The target is the S1-like domain of translation initiation factor 1A 2 from Methanosarcina mazei.

Target sequence: TRVRTPRKENHEVLATVGSLLGSKRVNLQCMDGVVRMGRIPGSKNKKMWIREGDIVIATPWEIQDSKADVIWKYT

Starting minibinder: GPEDMSFDEQRKEVQRRVDYVKNQNLSMGGIIAEIIALLELLDSANERKAFYSMAMNAKSKKMLNLIFDITVEFVLEQIDADERKAAQ

Predicted starting complex, target first:
């Protein structure tokens, strides 16, 4: 069974979750070497329970590369 | 290998390691060793560094198995990309 990998065409990056910052924000140690502030989706239909050390896929923001949206969490 | 491996030979080596990790009840250290062996196939220094760090910081065999599976996919994607480039 194949695991999901970041889609480069969608500007996705693999990351490890660092510090939890509250208010649905986390530090991300991203595979491209950039530390970003990650935003966790707030929708009740798409609730993510993120903990320090989790591996995630994130999409950096186009204009503000120091931030990213967390789009997938590995279980 | 010590000489040029074909793309199919590289895929077979990757599959052998997948089968080994999947079918043997390896220790955490054993899984880390298999991840490191796959990293030797990866061209990107940034990717090797990231996976190594993930492996060394993992706190469970479950996490190490996940890291191993992701590493396998990165290597296979690289082999596929290299094969396409060679065919141009």
């Amino acid at each position: 069974t194949r695991v999901r990998t970041p889609r480069k065409e969608n500007h996705e990056v693999l990351a490890t979750v660092g510090s939890l910052l509250g208010s649905k924000r986390v530090n991300l140690q991203c595979m491209d070497g950039v530390v970003r502030m990650g935003r966790i989706p707030g929708s009740k239909n798409k609730k993510m329970w993120i903990r320090e050390g989790d591996i995630v896929i994130a999409t950096p923001w186009e204009i503000q590369d120091s931030k990213a949206d967390v789009i997938w969490k590995y279980t | 290998g010590p000489e040029d491996m074909s793309f199919d030979e590289q895929r077979k080596e990757v599959q052998r390691r997948v089968d080994y990790v999947k079918n043997q009840n390896l220790s955490m250290g054993g899984i880390i060793a298999e991840i490191i062996a796959l990293l030797e196939l990866l061209d990107s220094a940034n990717e090797r560094k990231a996976f190594y760090s993930m492996a060394m910081n993992a706190k469970s065999k479950k996490m190490l198995n996940l890291i191993f599976d992701i590493t396998v996919e990165f290597v296979l994607e690289q082999i596929d990309a290299d094969e396409r480039k060679a065919a141009q």

All structures and effects described here came from computation, and none was measured in an experiment.

## Mutant 1: E73T

In the starting binder, E73 on helix 4 lay against target R2 and T5 and formed a salt bridge with R2. Replacing it with threonine gave a better predicted binder. T73 gave up the salt bridge but still touched both residues, and it also met target V3 and hydrogen bonded to its backbone. A short polar side chain gripping the main chain probably suited this loop better than the flexible charge pair had. This mutant became the template, the best design so far, on which further substitutions were made.

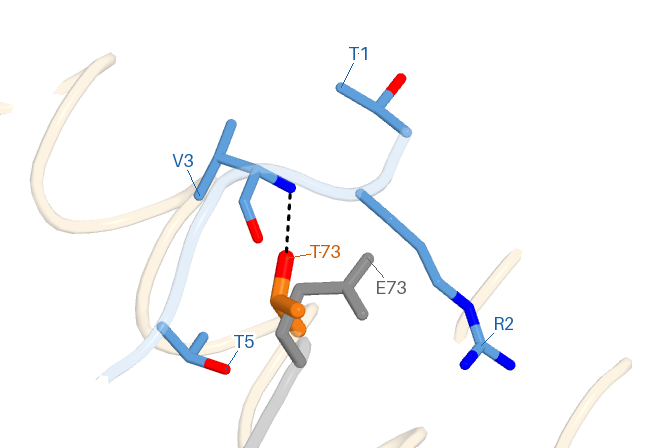
E73T beside target T1, R2, V3 and T5, with the old side chain in gray, the new one in orange and target residues in blue. Dashes in these pictures mark polar contacts in a single prediction; the discussion ignores those that don't recur across predictions.

## Mutant 2: M54W, D80E

Binder M54 on helix 3 rested on target L14, while D80 on helix 4 paired with target R2. With tryptophan and glutamate in their places, predicted binding was about the same. W54 spread across target L14, A15, T16, M31 and I55, and E80 kept the salt bridge. However, binder E47 and F74 lost touch with M31, so the large ring may only have redistributed the packing. The template was kept.

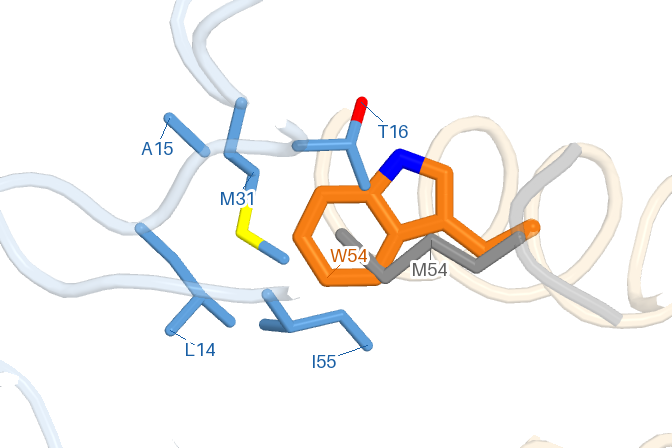
M54W with target L14, A15, T16, M31 and I55.

## Mutant 3: Q15E, A50S, S53N, V72T

Binder A50 on helix 3 sat against target M31, and V72 on helix 4 grazed target T1. Q15 on helix 1 and S53 on helix 3 had no stable contacts. The mutant was neither a better nor a poorer predicted binder and was set aside. S50 added a hydrogen bond to the M31 backbone, E15 and T72 only brushed T1, and N53 stayed clear. The new bond may have done little more than repay the cost of stripping water from the hydroxyl.

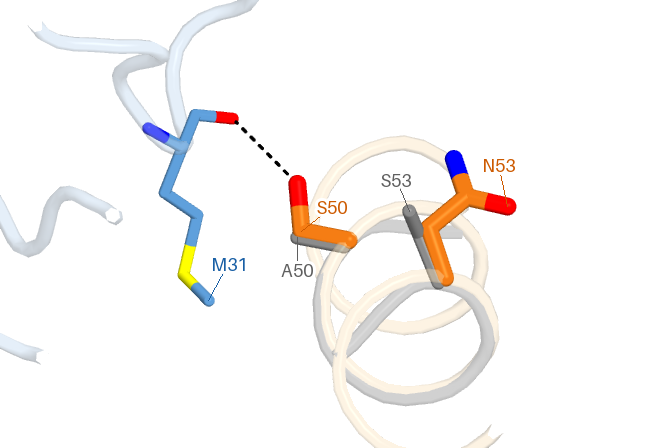
A50S and S53N, shown with target M31.

## Mutant 4: Q15K, M63K, I70L, T73E

On binder helix 4, M63 touched target I55, I70 touched V3, I55 and Y74, and T73 held the V3 backbone. Binder Q15 was outside the interface. Together, these substitutions left predicted binding essentially unchanged, and the template stayed. E73 touched only target T5, L70 lost I55, and K15 found no partner. Meanwhile, K63 kept I55 and hydrogen bonded to the backbone of target G53, as binder N46 did to that of target D32. Gains and losses plausibly cancelled.

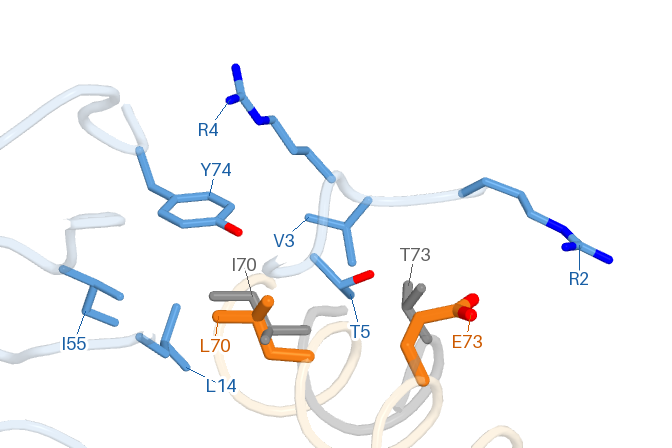
I70L and T73E among target R2, V3, R4, T5, L14, I55 and Y74.

## Mutant 5: V18I, T73E

Binder V18 on helix 1 had no lasting contact, whereas T73 nestled against target R2, V3 and T5. This pair of substitutions produced a poorer predicted binder and was dropped. I18 remained out of contact. E73 recovered its salt bridge with R2 but lost the V3 backbone bond, and binder I70 also came away from V3. Losing that bond is the likelier cause, in line with mutant 1, although V18I was not tested alone.

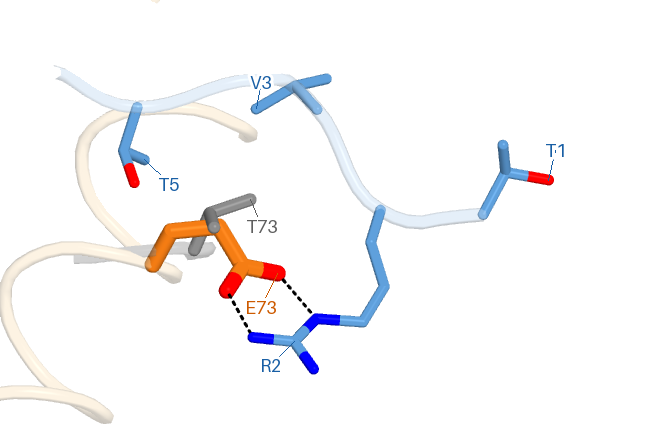
T73E next to target T1, R2, V3 and T5.

## Mutant 6: I70L

Binder I70 lay among the hydrophobic side chains of target V3, I55 and Y74. With leucine there, the design was probably a poorer predicted binder, so the template kept isoleucine. L70 retained those partners and reached target L14, while binder T73 lost its packing against V3. The different branching may have disturbed this neighbor, but other contacts were gained, and no clear explanation emerged.

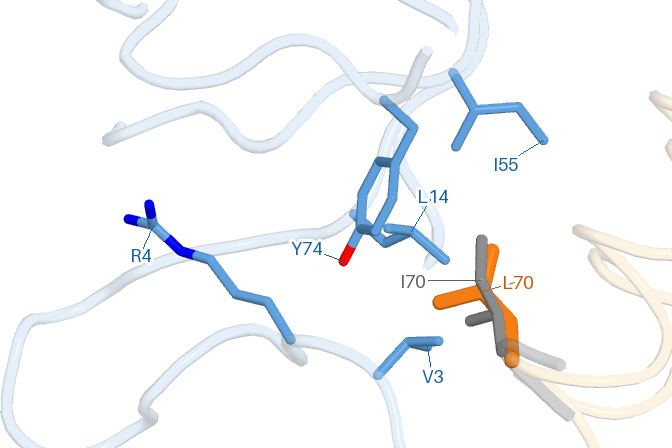
I70L surrounded by target V3, R4, L14, I55 and Y74.

## Mutant 7: E3K, K22D, A50S, T73E

Neither E3, in a binder loop, nor K22, on helix 1, steadily engaged the target. Binder A50 touched target M31, and T73 bonded to the V3 backbone. The result was a better predicted binder, which became the template with all four substitutions.

D22 formed a salt bridge with target R2, which lost its pairing with binder D80. This time E73 hydrogen bonded to the R2 backbone and lay against T1 and T5. S50 stayed on M31, and K3 remained free. Swapping a positive charge for a negative one near the arginine probably helped, and the new backbone bond may explain why glutamate was acceptable here. No single substitution can be credited, though.

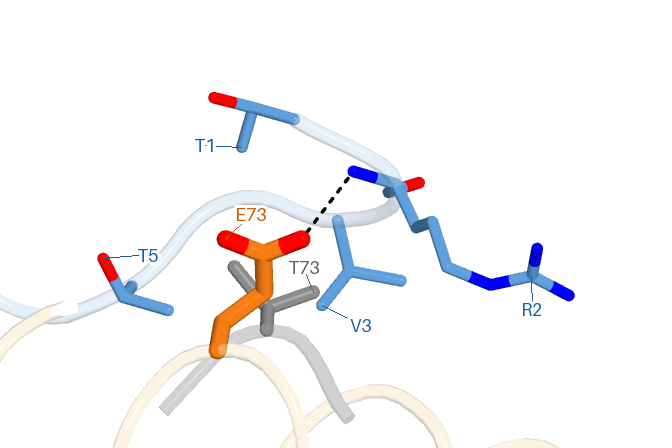
T73E, drawn with target T1, R2, V3 and T5.

## Mutant 8: E73H

The template's E73 touched target T1 and T5 and held the R2 backbone. Histidine at this position made a far poorer predicted binder and was not retained. H73 leaned on V3 and T5 and bonded to the T1 backbone instead, while binder F74 lost T5. The rigid ring may have been unable to reproduce the R2 bond, and it also removed a negative charge near the target's arginines.

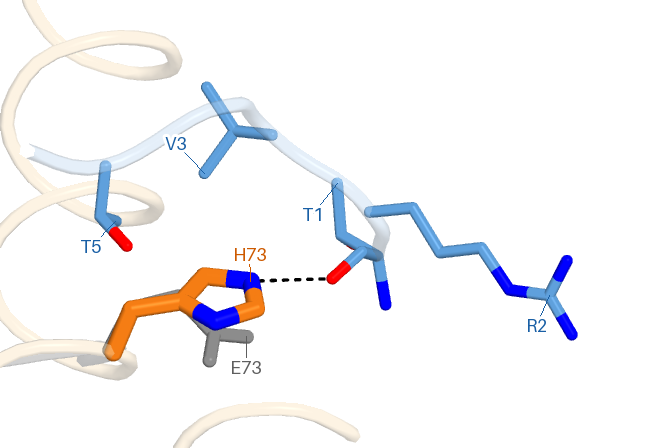
E73H alongside target T1, R2, V3 and T5.

## Mutant 9: N46V, E77S

Binder N46 on helix 3 hydrogen bonded to the backbone of target D32, and E77 on helix 4 bonded to target T5. Predicted binding hardly moved when both were replaced, leaving the template as it was. V46 still touched D32, though its side chain could not hydrogen bond, and S77 fell out of contact. Both bonds therefore appeared dispensable.

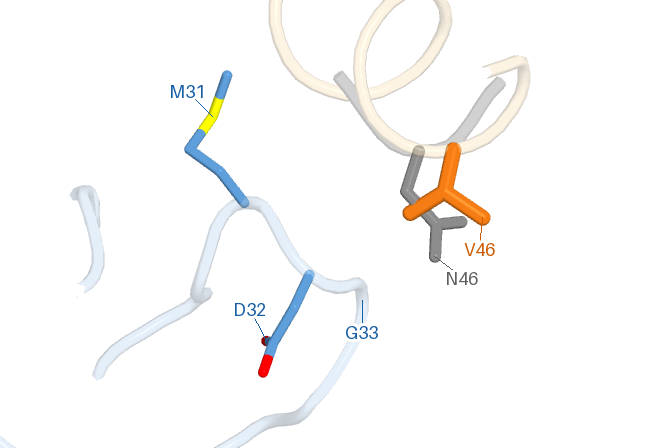
N46V near target M31, D32 and G33.

## Mutant 10: S50I, F51I

These neighbors on binder helix 3 both contacted target M31, and F51 also covered L14. A poorer predicted binder resulted from making both isoleucine, and neither substitution was kept. I50 added a contact with target Q29, but I51 no longer reached L14, and binder M54 shifted from L14 and M31 to I55. Loss of aromatic cover over this hydrophobic patch is a reasonable explanation, though extra bulk at position 50 could have contributed.

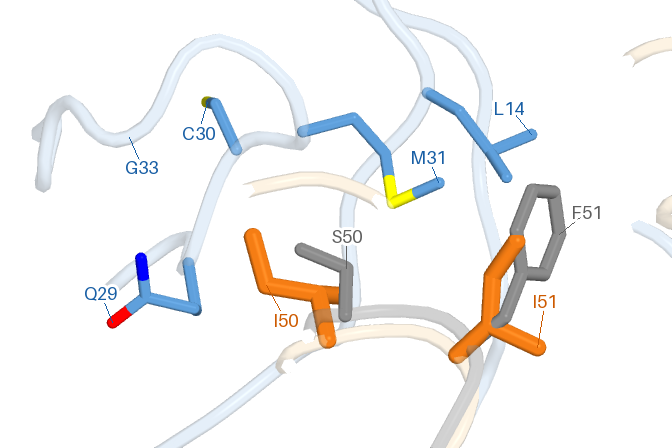
S50I and F51I with target L14, Q29, C30, M31 and G33.

## Mutant 11: V18D, S50I, L66W, E77S

In the template, V18 skimmed target R2, S50 touched M31, L66 rested on Y74, and E77 bonded to T5. The combination was a far poorer predicted binder and was discarded. It could not be placed reliably on the target, so its contacts offered no explanation. Crowding from the larger side chains at 50 and 66 is one possibility, and a poorly accommodated charge at 18 is another.

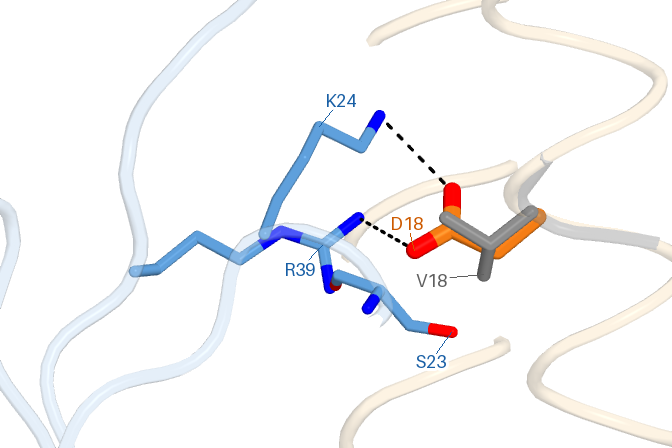
V18D with target S23, K24 and R39, the previous binder superimposed on the new pose.

## Mutant 12: L41F, I70L

Binder L41 on helix 2 had no persistent target contact, and I70 at this stage touched target V3 and Y74. Substituting both yielded a better predicted binder, which took over as the template. L70 kept its partners and added target L14, binder N46 gained target G33, and F41 stayed outside the interface.

Fuller hydrophobic packing is a tempting explanation, but I70L alone had also reached L14 in mutant 6 and was probably unfavorable. F41 may have acted through the binder's own fold, or the substitutions from mutant 7 may have changed what fitted at position 70.

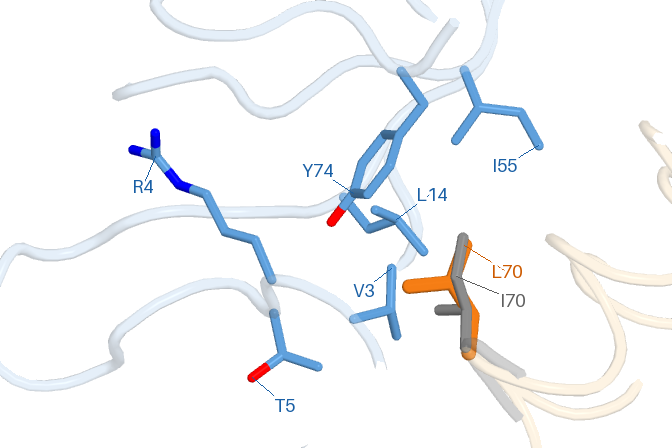
I70L amid target V3, R4, T5, L14, I55 and Y74.

## Mutant 13: N46Y, S50F, K62L, D69P

On binder helix 3, N46 contacted target D32 and G33, and S50 contacted M31. On helix 4, K62 just reached target T75, while D69 touched V3 and formed a salt bridge with R2. This mutant was a much poorer predicted binder and went no further.

F50 stretched over target L14, A15, T16, C30 and M31, but binder F51 lost M31. Y46 lacked the D32 backbone bond, L62 was out of contact, and P69 only grazed V3. Target R2 lost its salt bridges to both D69 and D22. Proline, which tends to break helices, is a likely culprit, although its effect was not isolated.

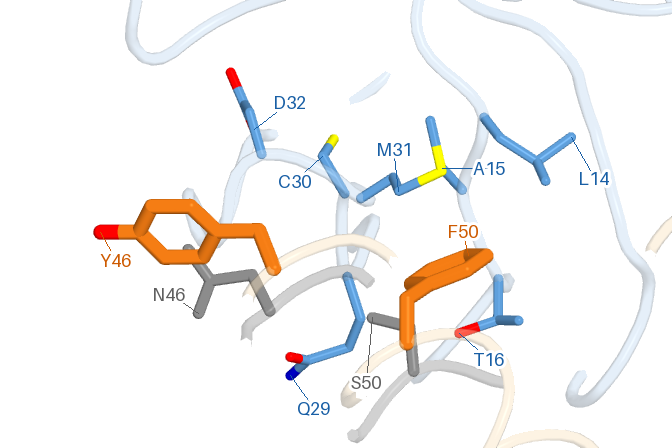
S50F and N46Y with target L14, A15, T16, Q29, C30, M31 and D32.

## Mutant 14: K62N, D69W

Binder K62 again started at the edge of target T75, and D69 against R2 and V3. With asparagine and tryptophan there, the mutant was a comparable predicted binder and did not replace the template. N62 had no stable partner. W69 still lay against R2 and V3, but the salt bridge was gone, as was binder E73's bond to the R2 backbone. Packing by the broad ring may have compensated, with D22 still supplying a countercharge.

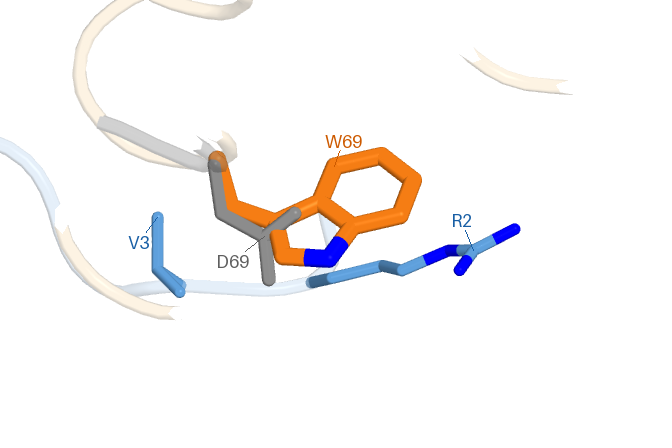
D69W beside target R2 and V3.

## Mutant 15: Q15E, R17I

Neither Q15 nor R17, both on binder helix 1, made regular contact with the target. Replacing them made no appreciable difference to predicted binding, and the template stood. The new side chains also stayed off the target, which probably explains the indifference despite a little lost packing at binder N46 and D69.

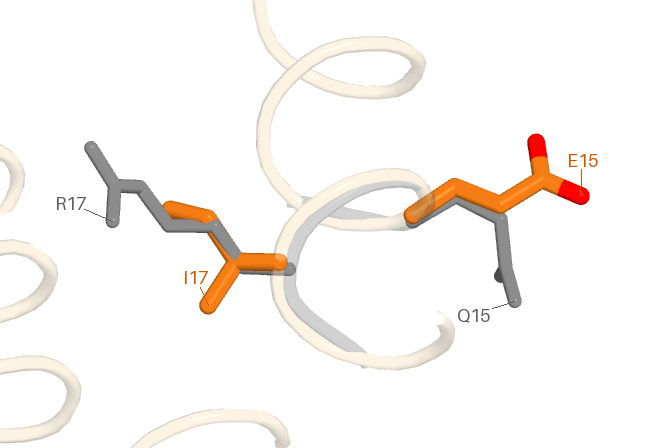
Q15E and R17I, with no target residue near enough to be drawn.

## What the predictions favored

The best design was mutant 12, a far better predicted binder than the start. It carried E3K, K22D, L41F, A50S and I70L, with position 73 back at glutamate.

Final sequence: GPKDMSFDEQRKEVQRRVDYVDNQNLSMGGIIAEIIALLEFLDSANERKSFYSMAMNAKSKKMLNLIFDLTVEFVLEQIDADERKAAQ

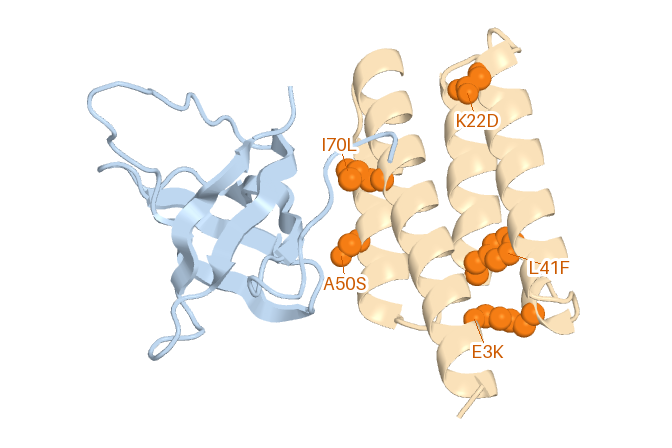
The whole final complex, with the target in pale blue, the binder in pale orange and side chains that differ from the start as orange spheres.

The predictions favored a hydrophobic face on binder helices 3 and 4. Binder F51 and F74 covered target L14 and M31, while M54, M63 and I67 met target I55, and L66 and L70 met target Y74. Several of these were never varied, so their role was inferred from contacts alone. Position 70 took an aliphatic side chain, with the choice of leucine or isoleucine apparently depending on context. Position 50 did well with a small one, alanine or serine.

At the target's N-terminal loop, the favored designs offered acidic partners for R2, ultimately binder D22 and D69, although tryptophan was tolerated at 69. They also had a polar residue at 73 bonded to the backbone of target R2 or V3, either threonine or glutamate according to the surrounding sequence.

The predictions argued against histidine at binder position 73. Less certainly, because they came in combinations, they also disfavored proline at 69, bulky residues at 50, loss of the ring at 51, and the set containing V18D and L66W. Simply enlarging a side chain to touch more of this target was not a dependable route to better predicted binding.